A binder for this site has to cover a patch of oily side chains while satisfying the charges around it. The target is the polynucleotide kinase PNKP phosphatase domain-containing protein from Thermoproteaceae, and the site mixes leucine, valine and phenylalanine with arginine, lysine and acidic residues.

Target sequence: MGIKYVSFDIDGVLVDSENRLRLCLKPNNEVDWDCFLDCNKLFMDSPKPRNISLLKLLRDRGFGIIIVTGRRESMRECTISQLRSFGVKEFDELFMRPDNNTQPDPIYKSWIIKNIMRRYEILVHFDDNANTVSTLVSNGIDAVVIS

The starting design is a 67-residue minibinder with two helices: MLKVKFSPDSSESEAKELLAEGLEYLENLEDDELTEEEEEMLEATADLIEELARERDRDRDRDRDRD

A model of the two together, with the target as the first chain:
Amino acid sequence: MGIKYVSFDIDGVLVDSENRLRLCLKPNNEVDWDCFLDCNKLFMDSPKPRNISLLKLLRDRGFGIIIVTGRRESMRECTISQLRSFGVKEFDELFMRPDNNTQPDPIYKSWIIKNIMRRYEILVHFDDNANTVSTLVSNGIDAVVIS
Amino acid sequence: MLKVKFSPDSSESEAKELLAEGLEYLENLEDDELTEEEEEMLEATADLIEELARERDRDRDRDRDRD
Repeated sequence: MGIKYVSFDIDGVLVDSENRLRLCLKPNNEVDWDCFLDCNKLFMDSPKPRNISLLKLLRDRGFGIIIVTGRRESMRECTISQLRSFGVKEFDELFMRPDNNTQPDPIYKSWIIKNIMRRYEILVHFDDNANTVSTLVSNGIDAVVIS
Repeated sequence: MLKVKFSPDSSESEAKELLAEGLEYLENLEDDELTEEEEEMLEATADLIEELARERDRDRDRDRDRD
């Protein structure tokens, strides 16, 4: 049998992006996504050490590591740089949202993870968004809420 | 709050229940520098994920044998 994988979200899971999110809230409390999905604001973030340690431990146990994020593809270089600076250096794949995709995260992540599962056996996906996790599970994808 | 959700089709319910309990404990740990106890709970969580992986292999083997 092939390698089993686990997958992790970035924002809210590996990275504490709460300061960046607060900066990017509109007066109506909706998120300004062009503000939030901006490389120039990543300096505001901090690592989430418990979850990063879990990722590293599972890698050490022989699981493949896939990262799935709603960050835009154009943020790939700054995202990899941030992950490295927070100690996340060893992962097998990073899947990012196409720049023209505006779907809500539950919809986008369900689609992309189903696609990934054509090639990778994903045992469980870790995400901080309960709506995303509920949507994944309703589509037959094992997922857990982690914060 | 940690909520563990699994596919309703799975025959891995016992392993998933144990994982859910372990992950709930992880959620109650501080997300700062890890203590020795927190590191032990991470190890226990990894053990549960390994058990989930083994249960999935057993289910696949069982289905093959029935064909």

All structures and binding effects here come from computation, not measurement. Each variant is built on the reference, the best design so far, and compared with it. Substitutions carry forward only when a variant becomes the reference.

F6W+L34F+D57A gives a predicted loss. In the reference, the binder's loop residues Phe6 and Leu34 rest against target Asp142 and Arg50, while its Asp57, in helix 2, forms a salt bridge with target Lys4. Alanine cannot keep that bridge, but the variant has no reliable pose, so the cause stays open.

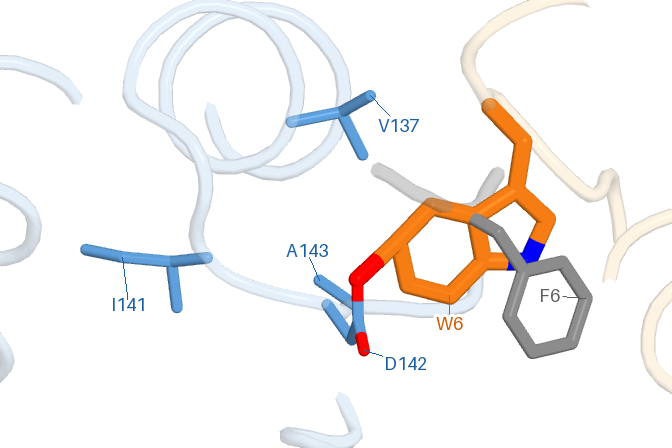
F6W near target Val137 and Asp142, with the old side chain gray, the new one orange and target residues blue. The close-ups each come from a single predicted structure, whose polar contacts are dashed; the discussion ignores those that don't recur across predictions.

With V4L+P8L+E43A+R56L, the modelled interface deteriorates sharply. Two substitutions sit in the opening loop. The others remove helix 2 salt bridges, from binder Glu43 to target Arg61 and from binder Arg56 to target Asp142. Losing these pairs plausibly hurts, though the variant cannot be placed with confidence.

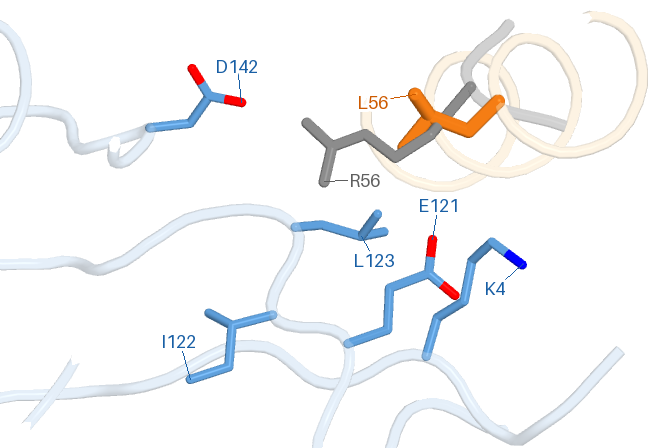
R56L beside target Lys4, Leu123 and Asp142.

E27A alone brings a predicted loss. Binder Glu27, in helix 1, pairs with target Arg50 and hydrogen-bonds to target Ser147. Alanine can do neither, and the pose becomes uncertain, suggesting that this reference relies on those polar links.

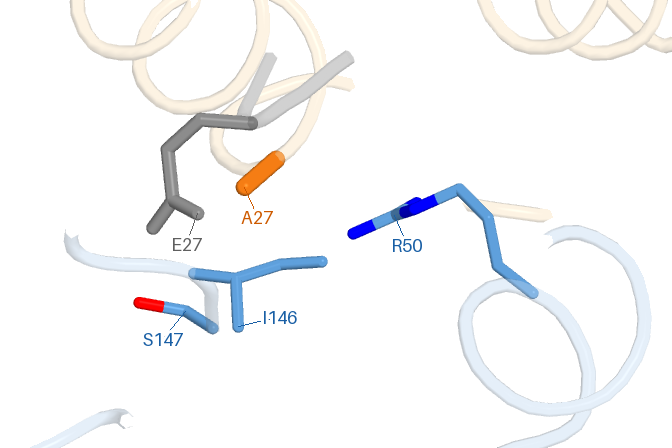
E27A with target Arg50, Ile146 and Ser147.

L52M leaves the prediction about level. In helix 2, binder Leu52 lies against target Leu123, whereas methionine only grazes that residue and Val124. Contacts gained along the binder's helices may offset those lost from its opening loop.

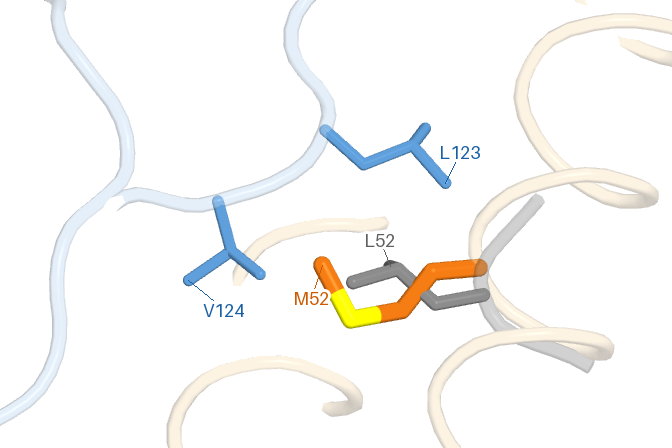
L52M next to target Leu123 and Val124.

A46M+I49V+R56F+R60M produces a large predicted loss. All lie in helix 2, where Ala46 meets target Leu57 and Arg61, and Ile49 meets target Leu58 and Phe63. The binder's Arg56 and Arg60 pair with target Asp142 and Glu121, which hydrophobic replacements cannot do. No dependable pose emerges to distinguish lost charge from poor fit.

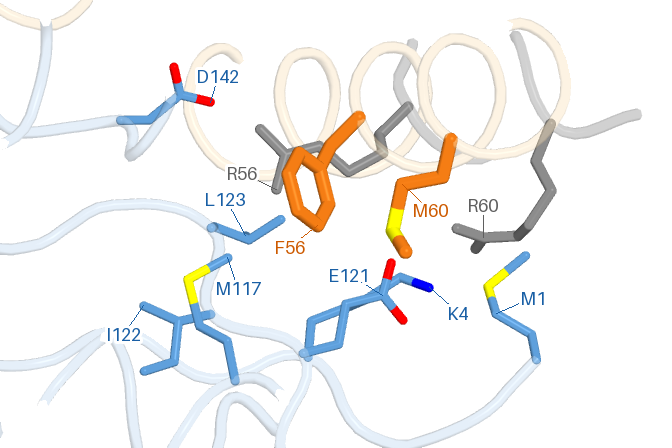
R56F+R60M among target Met1, Lys4, Glu121 and Asp142.

With E30P+L34E+I49V, the modelled interface improves, and this variant becomes the reference. In the loop between the helices, Pro30 gains a backbone hydrogen bond to target Arg50, while Glu34 gives up leucine's contact there. Proline may help by stiffening the loop. Binder Val49 keeps isoleucine's partners, target Leu58 and Phe63. Elsewhere, the opening loop loses contacts as binder Leu19 and Leu23 reach target Val144 and Phe126, respectively. No substitution can take sole credit.

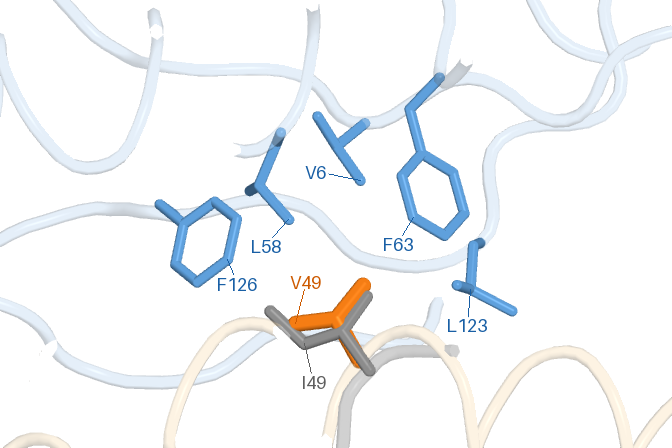
I49V facing target Leu58, Phe63 and Leu123.

A44S makes essentially no predicted difference. Neither alanine nor serine at this helix 2 position touches the target consistently, so the added hydroxyl probably has little to offer.

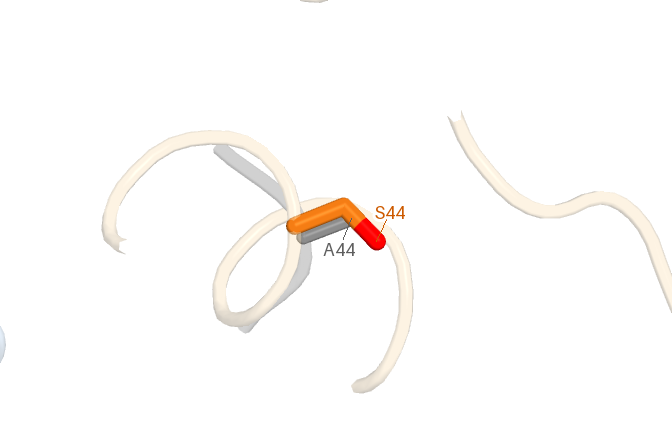
A44S, with no target residue near enough to draw.

A large predicted loss follows T45D+A46V+D47P+D61P. In helix 2, Thr45 had touched target Leu54, Ala46 had touched target Leu57 and Arg61, and Asp47 had paired with that arginine; binder Asp61 had no lasting partner. The new pose is unreliable, but prolines within a helix and a charge beside leucine are both likely liabilities.

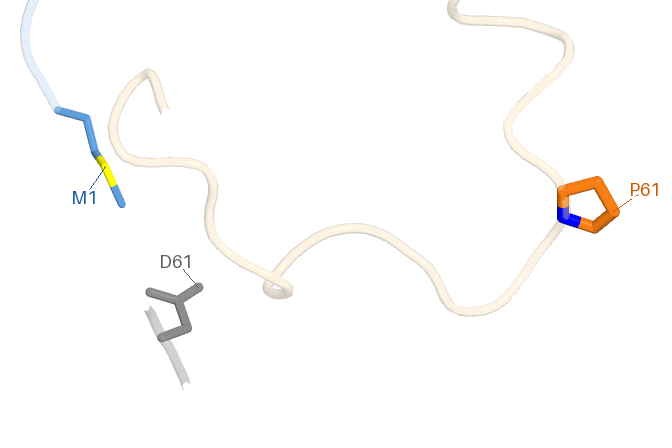
D61P near target Met1, with the variant overlaid on the earlier design's pose.

E27A, made on the current reference, yields a predicted gain and is carried forward. Here binder Glu27 merely leans on target Ser147, without its earlier salt bridge or hydrogen bonds, and alanine just brushes target Arg50 and Ser147. The same substitution was unfavorable before, which suggests that this glutamate is worth having only when it has polar partners.

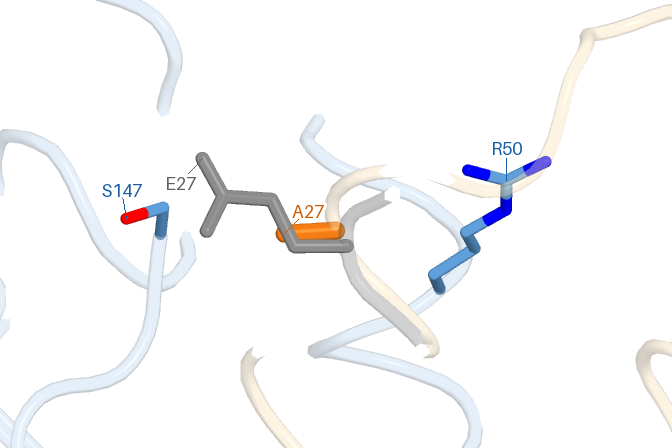
E27A beside target Arg50 and Ser147.

The modelled interface deteriorates under L52K. Leucine only skimmed target Leu123 and Val124, whereas lysine packs against Leu123 and forms a salt bridge with target Asp142. The added contacts do not explain the result. Perhaps stripping water from a charge beside hydrophobic residues costs more than the bridge returns.

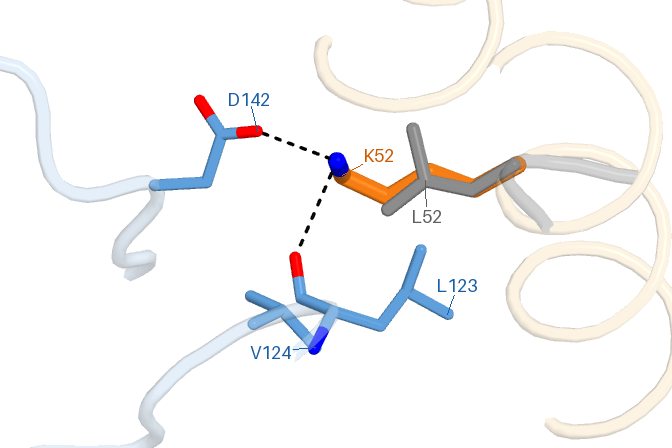
L52K with target Leu123, Val124 and Asp142.

L23G+L29F+P30N comes out as a predicted loss. Binder Leu23, in helix 1, covered target Phe126, Val144 and Ile146, and glycine abandons them. In the loop, Phe29 adds packing against target Arg50, while Asn30 loses proline's backbone hydrogen bond to it. Uncovering the hydrophobic patch is a likely contributor.

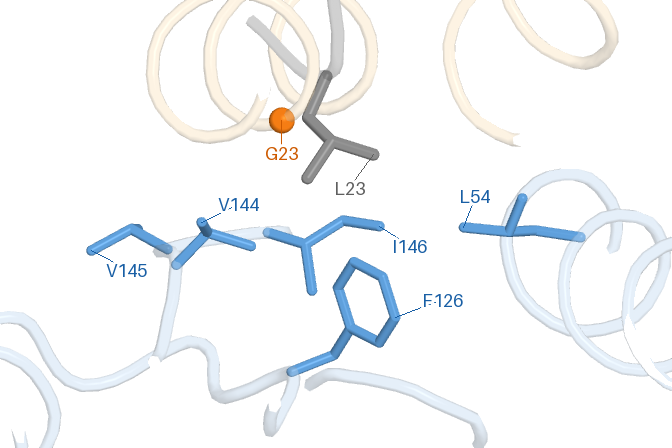
L23G opposite target Phe126, Val144 and Ile146.

For E12I, the prediction is about unchanged. Isoleucine removes a helix 1 negative charge close to target Asp142 but scarcely reaches that residue. Any relief from repulsion appears too small to matter here.

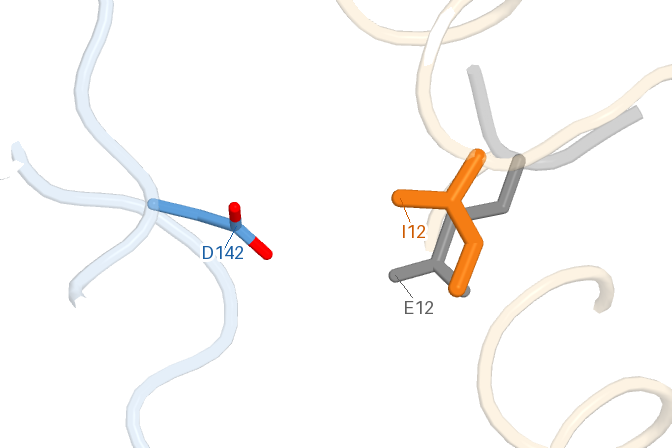
E12I near target Asp142.

With L19A+L23P+D31Q+D57S, the modelled interface deteriorates severely. Binder positions 19 and 23 let go of the patch around target Val144, Gln31 loses a faint contact with target Arg50, and Ser57 drops the salt bridge to target Lys4. The binder shifts, and its Lys16 parts from target Asp142. Lost packing and a proline within helix 1 could both contribute.

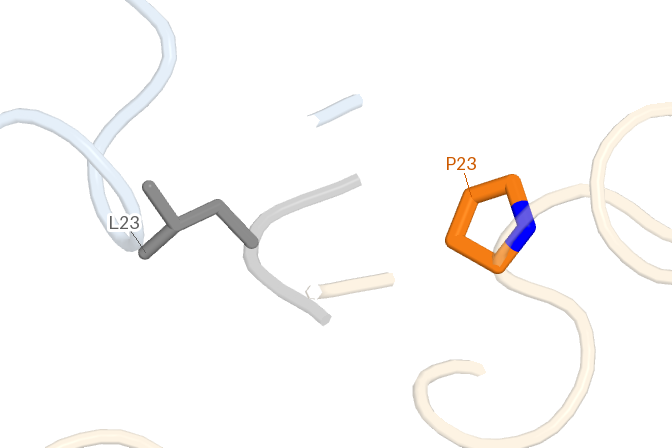
L23P, with the old binder overlaid on the new pose and no target residue close enough to show.

A27S+E38P+D47Q+E50W results in a large predicted loss. Binder Ser27 settles against target Ser147, but helix 2 sheds salt bridges. Its Pro38 hardly reaches target Arg50, its Gln47 offers target Arg61 only a hydrogen bond, and its Trp50 leaves that arginine while keeping target Phe63. The arginines seem to prefer acidic partners, although proline may also disturb the helix.

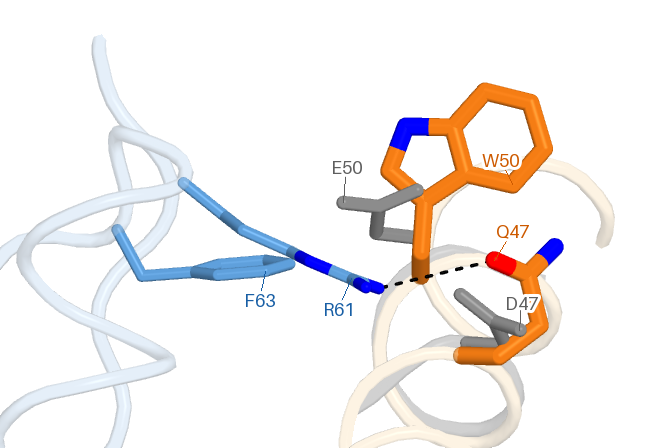
D47Q+E50W beside target Arg61 and Phe63.

P8D+T35S+L52M+A53L delivers a predicted gain and becomes the reference. Binder loop positions 8 and 35 make no stable contact before or after. The binder's Met52 now nestles against target Leu123, Val124 and Asp142, while its Leu53 keeps target Lys4 but loses Phe63 and Leu123. Binder Asp57 also loses its salt bridge. Flexible methionine may compensate, but it was neutral alone in the starting design, so any benefit would depend on context.

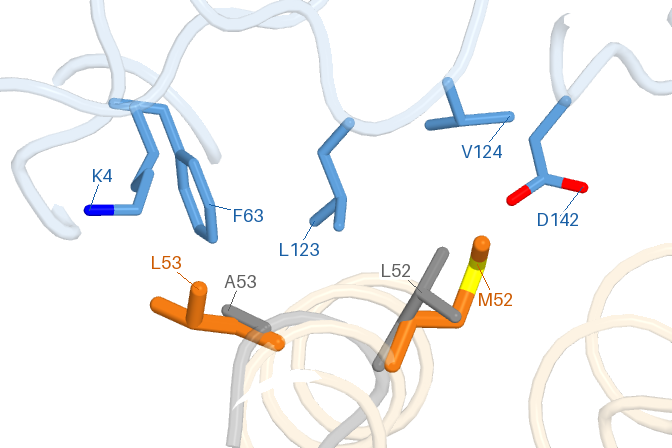
L52M+A53L among target Lys4, Phe63, Leu123 and Val124.

With E12I+G22A+T45A+L53A, the modelled interface improves, and all four substitutions are kept. Binder Ala53 regains target Phe63 and Leu123, and binder Asp57 again pairs with target Lys4, as though the smaller residue lets helix 2 sit closer. The binder's Ile12 grazes target Asp142, and its Ala45 touches target Leu54 less than threonine did. Binder Ala22 has no steady partner but may stabilize helix 1. These contributions cannot be separated.

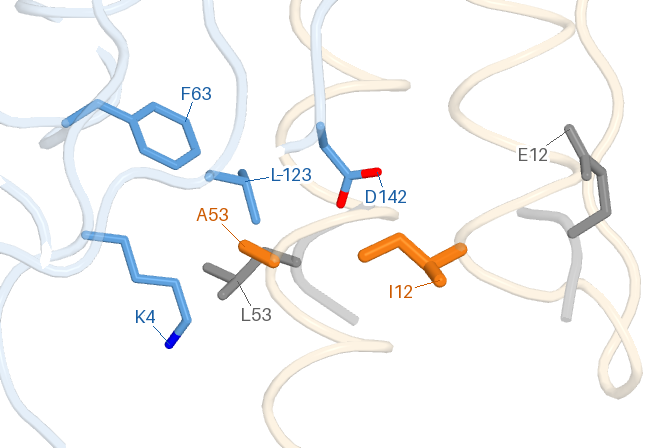
E12I+L53A with target Lys4, Phe63, Leu123 and Asp142.

L19F+L26D+P30Y+A53F leads to a large predicted loss. Binder Leu19 had rested on target Phe126 and Val144, while binder Leu26 and Pro30 held target Arg50 through backbone hydrogen bonds. Aromatic rings may crowd the interface, including the space that binder Ala53 filled against target Phe63 and Leu123, but without a trustworthy pose this remains a guess.

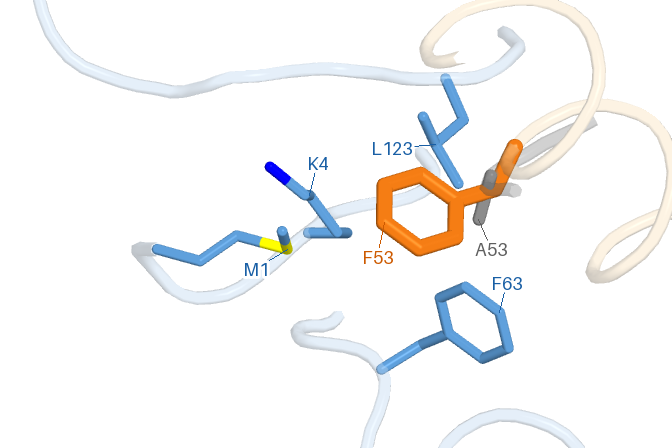
A53F near target Lys4, Phe63 and Leu123.

The best design overall is the variant made by E12I+G22A+T45A+L53A. It has a confidently modelled interface and shows a large predicted gain over the start, from which it differs by P8D+E12I+G22A+E27A+E30P+L34E+T35S+T45A+I49V+L52M.

Final sequence: MLKVKFSDDSSISEAKELLAEALEYLANLPDDEESEEEEEMLEAAADLVEEMARERDRDRDRDRDRD

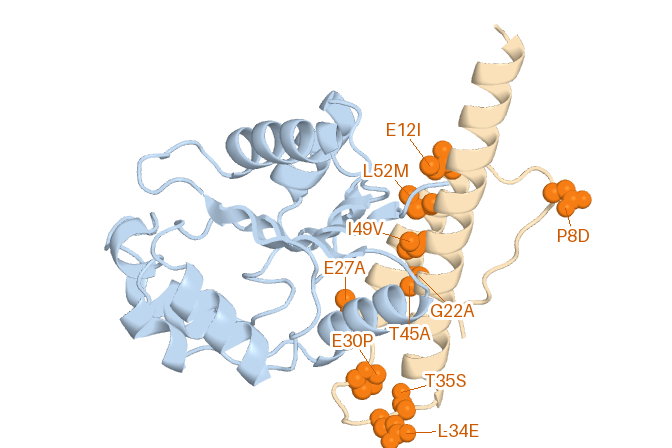
The final complex, with the target pale blue, the binder pale orange and side chains that differ from the start as orange spheres.

The predictions favor a center of modestly sized hydrophobic side chains. From helix 1, Leu19 and Leu23 cover the target patch of Phe126, Val144 and Ile146. From helix 2, Leu42, Ala46 and Val49 meet target Leu54, Leu57, Leu58 and Phe63. Binder position 52 suits methionine or leucine over lysine, and position 53 appears to fit best as alanine.

Around that center, they favor complementary charges: binder Glu38 for target Arg50; binder Glu43, Asp47 and Glu50 for target Arg61; binder Asp57 for target Lys4; and binder Lys16, Arg56 and Arg60 for the acidic edge at target Asp142 and Glu121. The backbone of binder Leu26 and Pro30 also holds target Arg50, and in that setting alanine is preferred to glutamate at binder position 27. The changes to avoid, judging mostly from combined substitutions, are prolines within the helices, trimming the helix 1 leucines, crowding the center with aromatic rings, and exchanging paired charges for hydrophobic bulk.